# How an antibody reads a helical face of a DUF1844 domain-containing protein

The target is a bacterial DUF1844 domain-containing protein: MPQGVDLEDLTPEERTRVEEAAREMAQVREQIASVPASEVIANHLMGFYELTAIHLSQDPPNLAEASVAIDAMRAVVEGLQGRLGNNEPTLVQALSQLQLAFVQLTDEHRGGNEAGARQAASARSDDDNPWTA

The starting antibody, its heavy chain (HC) and light chain (LC) each numbered sequentially from 1: VH: DVQLKQSGPGLVQPSQSLSITCTVSGFSLTSFYVHWVRQSPGKGLEWLGVIFYAGFPMYNAAFISRLTISKDNSKSQVFFKMNSLQANDTGIYYCGRGPLLNQMNYWGQGTSVTVSS VL: DIQMTQTTSSLSASLGDRVTISCRASQDIGNSLNWYQQKPDGTVKLLIYYTSKLQSGVPSRFSGSGSGTDYSLTISNLEQEDIATYFCQQSSSLPLTFGGGTKLEIK

In silico complex, binder last:
Amino acid sequence: MPQGVDLEDLTPEERTRVEEAAREMAQVREQIASVPASEVIANHLMGFYELTAIHLSQDPPNLAEASVAIDAMRAVVEGLQGRLGNNEPTLVQALSQLQLAFVQLTDEHRGGNEAGARQAASARSDDDNPWTA
Amino acid sequence: DVQLKQSGPGLVQPSQSLSITCTVSGFSLTSFYVHWVRQSPGKGLEWLGVIFYAGFPMYNAAFISRLTISKDNSKSQVFFKMNSLQANDTGIYYCGRGPLLNQMNYWGQGTSVTVSS
Amino acid sequence: DIQMTQTTSSLSASLGDRVTISCRASQDIGNSLNWYQQKPDGTVKLLIYYTSKLQSGVPSRFSGSGSGTDYSLTISNLEQEDIATYFCQQSSSLPLTFGGGTKLEIK
Repeated sequence: MPQGVDLEDLTPEERTRVEEAAREMAQVREQIASVPASEVIANHLMGFYELTAIHLSQDPPNLAEASVAIDAMRAVVEGLQGRLGNNEPTLVQALSQLQLAFVQLTDEHRGGNEAGARQAASARSDDDNPWTA
Repeated sequence: DVQLKQSGPGLVQPSQSLSITCTVSGFSLTSFYVHWVRQSPGKGLEWLGVIFYAGFPMYNAAFISRLTISKDNSKSQVFFKMNSLQANDTGIYYCGRGPLLNQMNYWGQGTSVTVSS
Repeated sequence: DIQMTQTTSSLSASLGDRVTISCRASQDIGNSLNWYQQKPDGTVKLLIYYTSKLQSGVPSRFSGSGSGTDYSLTISNLEQEDIATYFCQQSSSLPLTFGGGTKLEIK
């Protein structure tokens, strides 16, 4: 176990804090190891969803960076089709919603229409509740 | 030592807003989700929403029109705001840490909220 | 939304008993089920995650089982400190949903 610090050099209080942190890390690792990988992967896919939504909601939308996040999510969802457990339908739907939003914003942006660009930016404005479960 | 400590008012007038701050210690908000749940006599435990590592919130559809969750990572604080409270919003509101998808492995102490009328 | 049902809202048992609390989901949740303990003072902690995995620091007298739509929490050798309300919660999909709770009392 790499510590970076020799426990014998610590005060009793410092040693207690280091030992507590190590136990917390061990608990987290055990929890992750004890559930199917598909549950942990689903969690990471919602992280890619988050990243996409952030870039699409910029003014103007950052389509280049959003496409990277969508492609990452798509690659995993398609590559693990049938293996994402009970979360799979939700993840497929979430990906589809992002792809649709991306295509719509790309069509408006590619058309060079300032009204379309303002409409897309308005749809992604900092609304208190932009997304729902 | 993982802790979530909640603050905020206990008595709220109808149509007013509820604000609760969840101050965390023993972990970084950049590495864990924080969920919000409430417990009411009529509906039991209800999940209200979650805030992700990078600050993206997701809300229960029933609350999305009046709920805002945000955070400040440098202050280790998560902010909960719900507008337009009514009597049936009376209950105990909790924040909780989620290291994995969709669980709360450490809970705040709860904030008892009474909406008079 | 996935509905979670705990048909027993209150349960009385004696110290040392084995107690089983049931939870049913409205659809298959693939073992994505957690159990929480709420003490009378309102404090809540995670007991069991992913149907049967014991959270660190939880006594081994707690165990969980089940699959598909039917799940249970078992407390062996009931102790005074186990007086609490027990909630199941599905973690299969958002929104997260909870059972109505089972309040455990000592006779």

The structures described here are computer models, and the verdict on whether a change strengthens, weakens or preserves binding is likewise a calculation, not a laboratory measurement.

## CDR-H1 and CDR-H2 over N43, M46 and E50

Trial 1 makes two changes to the starting design, HC Y33R in CDR-H1 and HC F56T in CDR-H2. Predicted affinity decreases, so the starting design remains the current lead. There, Y33 packs on the target's N43 and hydrogen-bonds to it, while F56 packs on Y49, E50, A53 and W131. The changed complex has no reliably modelled placement, so the new contacts cannot be read. Threonine is much smaller than phenylalanine and probably cannot cover the same surface, but the two changes are not separated.

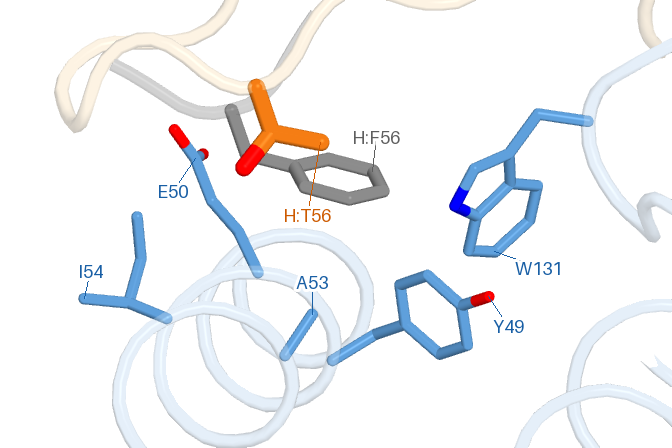
HC F56T beside target residues Y49, E50, A53, I54 and W131, with the old side chain gray, the new one orange and the target blue. Only one of the repeated predictions is pictured each time, with dashes for its possible hydrogen bonds; a bond that most other predictions lack is treated as absent in the text.

Trial 2 pairs HC M58F in CDR-H2 with LC S32R in CDR-L1. The predicted effect is negative, and the starting design stays in front. M58 packs on the target's M46, and S32 hydrogen-bonds to E39. Again the model gives no trustworthy position for either new side chain. Arginine carries a charge opposite to that of E39, so charge alone does not account for the result, and the blame cannot be divided.

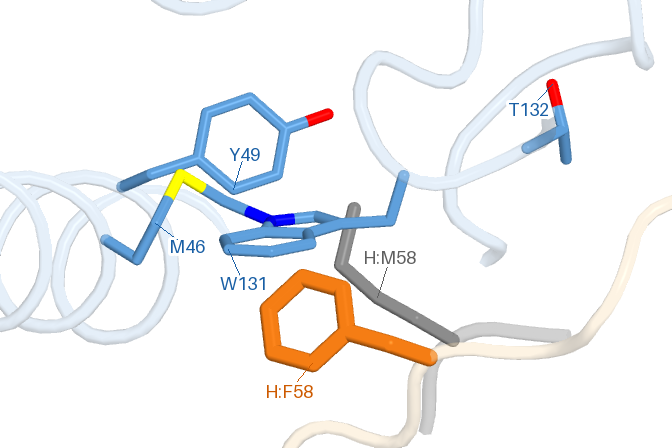
HC M58F with target residues M46, Y49, W131 and T132.

## CDR-L1 beside N86, with CDR-H2 and CDR-H3 across the site

Trial 3 is a single change, LC G30S in CDR-L1. Computed binding goes down, and the current lead is unchanged. G30 only grazes the target's N86, so little direct contact is at stake. The serine's position is not modelled with confidence, and the contacts do not explain the loss. One possibility is that even a small added side chain is unwelcome at this spot.

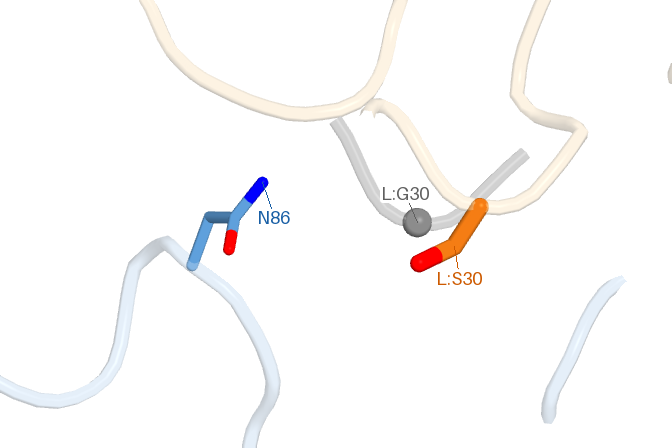
LC G30S with target residue N86.

Trial 4 combines HC F52Y in CDR-H2 with LC G30P in CDR-L1. The outcome is a predicted loss, and neither change is kept. F52 packs on the target's M46 and E50, whereas G30 makes only slight contact with N86. Tyrosine adds a polar hydroxyl to the ring, which may suit the surroundings of M46 less well. The complex has no dependable model, however, and this pair alone cannot show which change matters.

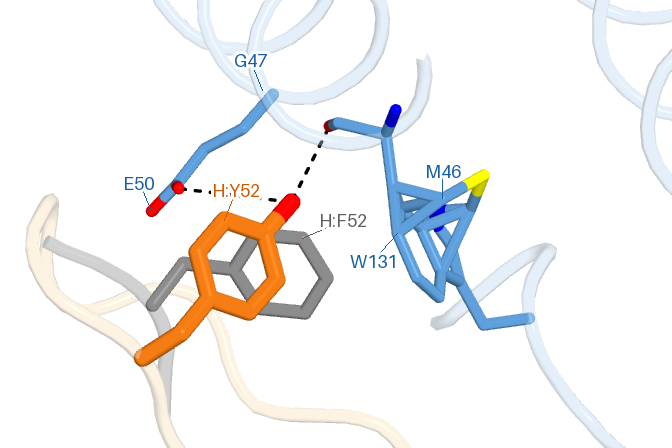
HC F52Y with target residues M46, G47, E50 and W131.

Trial 5 joins HC R97P in CDR-H3 to LC S32R in CDR-L1. Predicted affinity decreases once more, leaving the starting design as the current lead. R97 forms a salt bridge with the target's E24, and S32 hydrogen-bonds to E39. Proline has no charge, so it cannot replace that salt bridge, which is a likely contributor to the loss. S32R comes along too, so the share of each remains open, and the new contacts are unresolved.

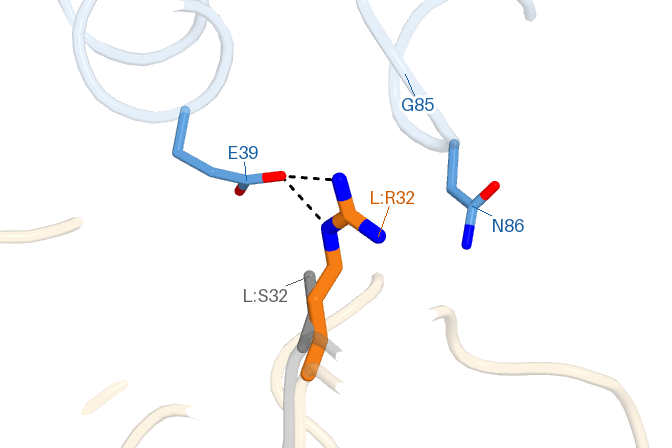
LC S32R with target residues E39, G85 and N86.

Trial 6 makes HC F52Y on its own. The predicted effect is negative, and phenylalanine stays. This isolates one half of trial 4: the tyrosine is enough to produce a loss without any change at G30. F52's packing on the target's M46 and E50 is the contact at risk, and the added hydroxyl is a plausible reason. With no confident placement for Y52, the details stay unknown.

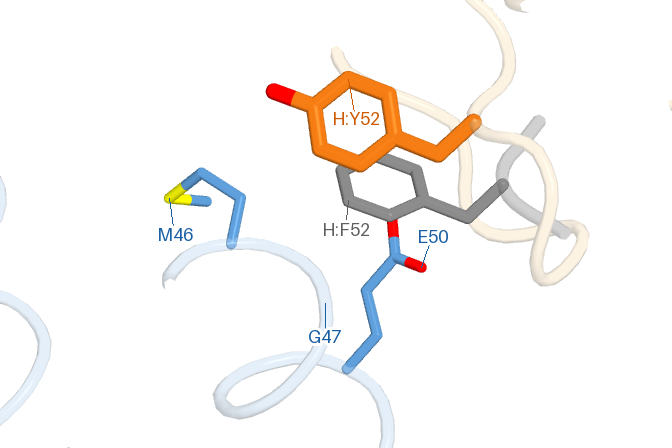
HC F52Y with target residues M46, G47 and E50.

## CDR-H3 and CDR-L2 along V28, Q31 and Q27

Trial 7 changes HC P99I in CDR-H3 and LC S56Y in CDR-L2. Computed binding goes up by a large margin, and the double variant becomes the current lead. P99 has only a passing contact with the target's Q31; I99 packs on V28, Q31 and I32. At the other site, Y56 keeps the packing on Q27 but gives up the hydrogen bond S56 made there. The extra hydrophobic surface of isoleucine probably helps, though the pair is carried forward together and the credit is not divided. Nearby, HC L101 also gains packing on M46.

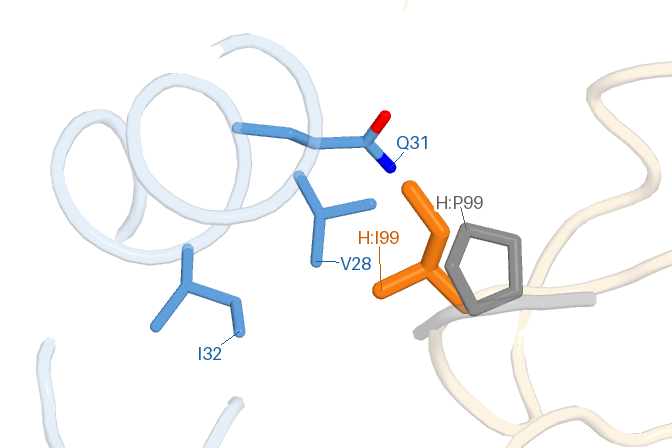
HC P99I with target residues V28, Q31 and I32.

Trial 8 tests HC Y33V together with LC D28R on this new lead. There is a large predicted loss, and both changes are dropped. Y33 packs on and hydrogen-bonds to the target's N43, while the backbone of D28 hydrogen-bonds to N86. Neither V33 nor R28 holds a lasting contact with the target. Valine lacks both the aromatic ring and the polar group of tyrosine, which may explain part of the loss.

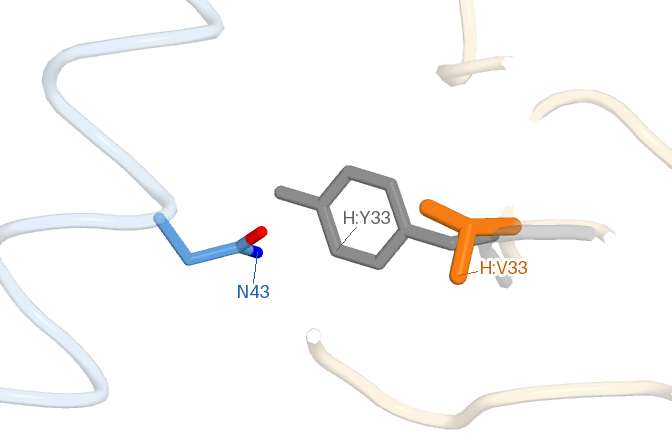
HC Y33V with target residue N43.

Trial 9 changes LC Y50I in CDR-L2 and LC S92T in CDR-L3. Predicted affinity decreases sharply, and the current lead holds. Y50 packs on the target's V35, P36 and E39, a broader contact than S92 makes in skimming N86 and N87. Isoleucine is hydrophobic but has no aromatic ring, so it may cover this patch less completely. The model does not place the new side chains reliably, and S92T could also play a part.

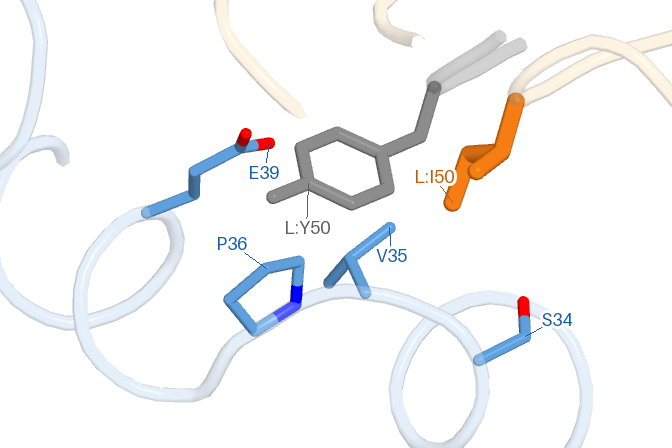
LC Y50I with target residues S34, V35, P36 and E39.

Trial 10 brings in HC A54G in CDR-H2 and HC L100M in CDR-H3. The result is a predicted gain, and this pair joins the current lead. G54 retains the backbone hydrogen bond to the target's E50 but loses the packing of A54's methyl group. M100 still packs on N43, as L100 did, and adds V40. That wider hydrophobic contact may favor methionine, though the two changes are not tested apart.

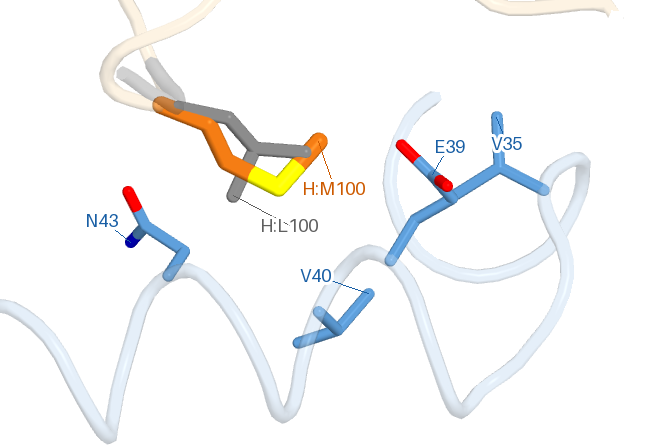
HC L100M with target residues V35, E39, V40 and N43.

## M58, I99 and Y33 in the heavy-chain loops

Trial 11 makes one change, HC M58Y in CDR-H2. Predicted affinity is essentially unchanged, so methionine stays in the current lead. M58 packs on the target's Y49; Y58 packs there too and reaches M46, T132 and A133. The longer list of contacts brings no computed benefit, and the model does not show why. Additional contacts, then, are no guarantee of stronger predicted binding.

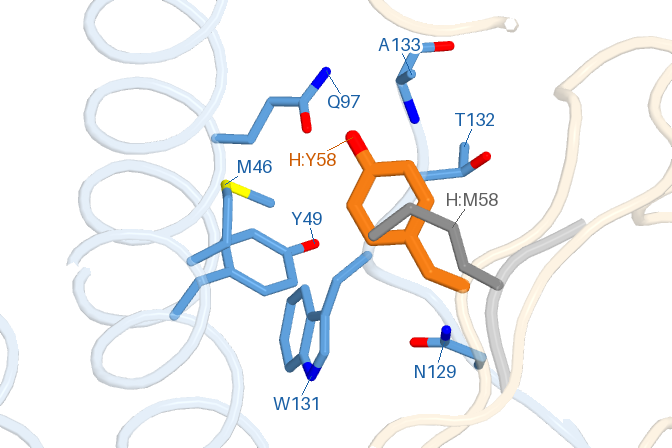
HC M58Y with target residues M46, Y49, Q97, N129, W131, T132 and A133.

Trial 12 reverses two earlier changes, with HC G54A and HC I99P. Computed binding falls a long way, and G54 and I99 both remain. A54 keeps the backbone hydrogen bond to the target's E50 and even regains packing on it. P99, by contrast, no longer packs on V28 and Q31, leaving only faint contact with Q31 and N43. The contacts point to the lost isoleucine packing as the likelier cause, but the trial does not isolate it.

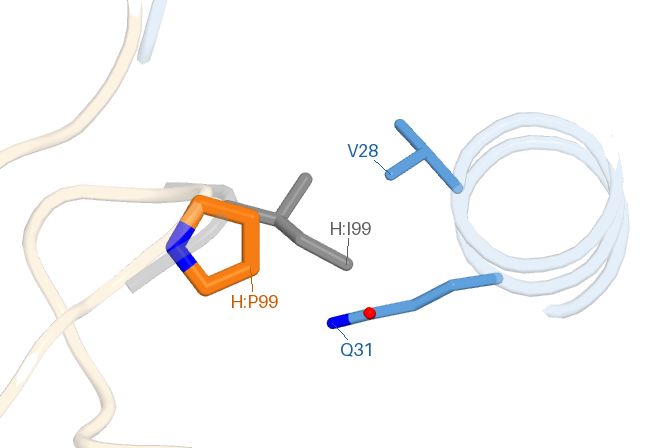
HC I99P with target residues V28 and Q31.

Trial 13 changes only HC Y33T in CDR-H1. The predicted loss is large, and tyrosine is retained. T33 makes no durable contact with the target, so Y33's packing on N43 and its hydrogen bond there both disappear. Threonine has a hydroxyl but no ring, which suggests that polarity alone is not enough. Contacts from F52 and G54 to E50 are lost as well, while new light-chain hydrogen bonds to E39, N86 and N87 do not make up the difference.

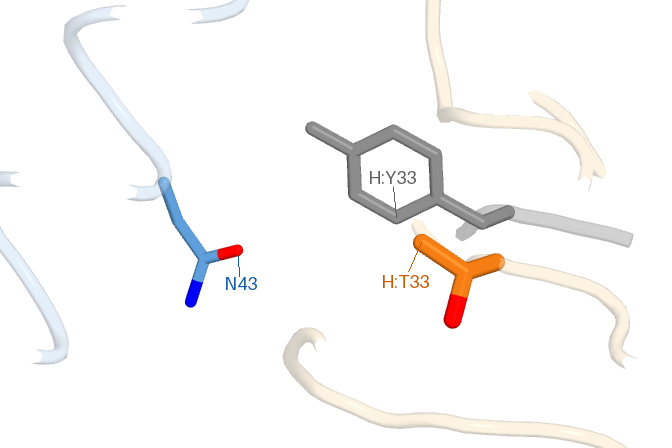
HC Y33T with target residue N43.

## CDR-H2 around E50, facing CDR-L2 and CDR-H1

Trial 14 makes the single change HC Y53K in CDR-H2. Its predicted effect is positive, and K53 enters the current lead. Y53 lightly touches the target's N43 and E50; K53 has only a light touch on E50. Direct contact therefore does not explain the gain. Lysine's positive charge near the negative E50 may help.

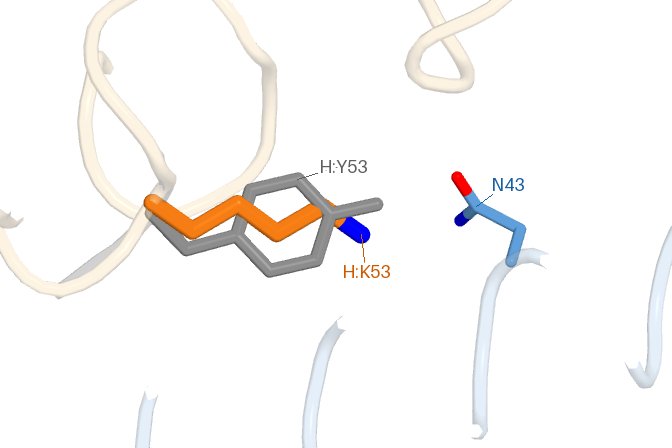
HC Y53K with target residue N43.

Trial 15 replaces two aromatic residues of CDR-H2 through HC F52N and HC F56V. Predicted affinity drops steeply, and both phenylalanines stay. N52 gains a hydrogen bond to the target's E50 but gives up packing on M46. V56 still packs on E50, yet loses A53 and W131 along with its backbone hydrogen bond to E50. The whole binding pose shifts too. Less aromatic surface is a reasonable explanation, shared between the two changes.

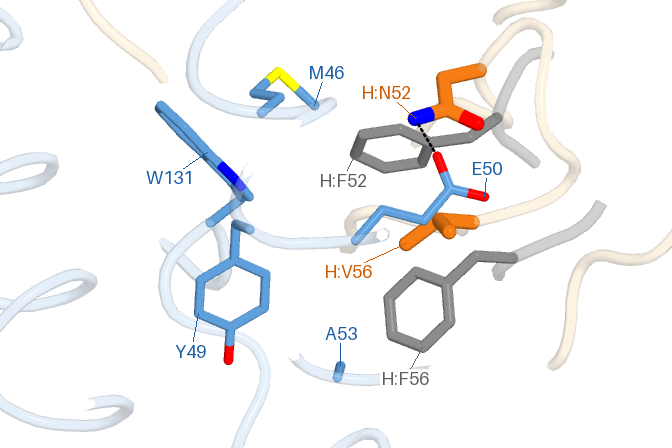
HC F56V and HC F52N with target residues M46, Y49, E50, A53 and W131.

Trial 16 combines HC F52Y with LC Y50R in CDR-L2. A large loss is predicted, and the current lead stands. Y52 still packs on the target's M46 but not on E50. R50 packs on S34 and P36, no longer on V35 or E39. A charged side chain is probably a poorer partner for V35 than an aromatic one. F52Y also gave a loss by itself in trial 6, so Y50R cannot take all the blame.

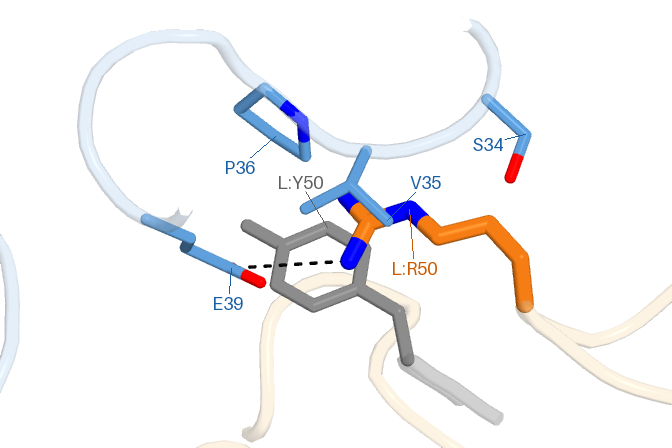
LC Y50R with target residues S34, V35, P36 and E39.

Trial 17 changes HC Y33N alone. Computed binding goes down strongly, and Y33 is kept. Its packing on the target's N43 vanishes, with no stable contact from N33 in its place. Asparagine is polar but smaller and not aromatic, so the missing ring is again a likely factor. F52 and L101 also stop packing on M46, and L101's new contacts with V35 and E39 do not compensate.

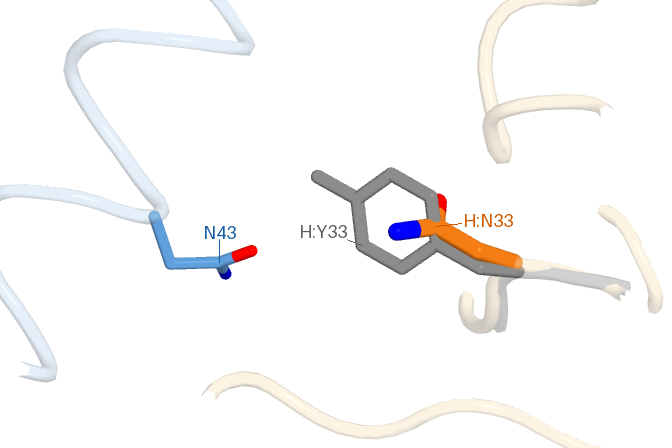
HC Y33N with target residue N43.

The overall best is the lead from trial 14, carrying HC Y53K, A54G, P99I and L100M with LC S56Y. Its predicted gain over the starting design is large.

Final design: VH: DVQLKQSGPGLVQPSQSLSITCTVSGFSLTSFYVHWVRQSPGKGLEWLGVIFKGGFPMYNAAFISRLTISKDNSKSQVFFKMNSLQANDTGIYYCGRGIMLNQMNYWGQGTSVTVSS VL: DIQMTQTTSSLSASLGDRVTISCRASQDIGNSLNWYQQKPDGTVKLLIYYTSKLQYGVPSRFSGSGSGTDYSLTISNLEQEDIATYFCQQSSSLPLTFGGGTKLEIK

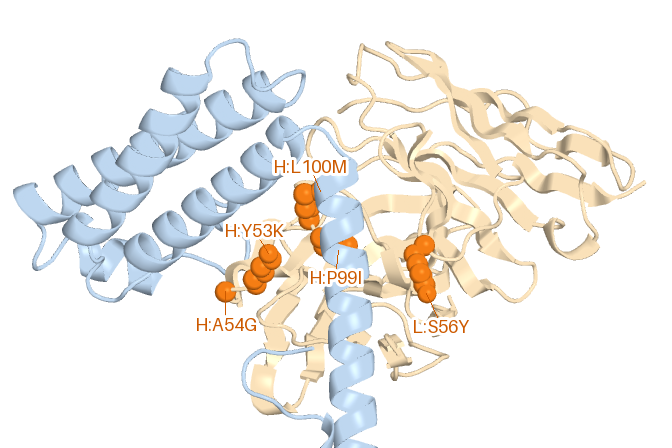
The whole final complex, with the target pale blue, the binder pale orange and the side chains that differ from the start shown as orange spheres.

## What this target wants from a binder

The predictions favor an aromatic anchor at each of several positions. HC Y33 sits against N43, and none of arginine, valine, threonine or asparagine replaces it well; threonine and asparagine fail to do so even as single changes. HC F52 belongs over M46 and E50, where even tyrosine alone costs predicted affinity. HC F56, near E50, A53 and W131, and LC Y50, against V35, P36 and E39, also look best left aromatic, though their replacements were always tested alongside other changes.

In CDR-H3, the modelled contacts favor hydrophobic side chains: isoleucine at HC 99 for V28 and Q31, and methionine at HC 100 for V40 and N43. Neither was tested alone. HC M58 is more tolerant, since tyrosine performs about equally well there.

Charge deserves care. Lysine at HC 53, close to E50, is favored on its own. HC R97 pairs with E24, and proline there accompanies a loss. Yet positive charge is not a general remedy: LC S32R near E39 appears only in weaker pairs. In CDR-L1, LC G30 is best left as glycine, since serine alone lowers predicted affinity.

The main things to avoid are trading the aromatic anchors for small or polar residues, putting proline at HC 99, and judging a change by its number of contacts alone.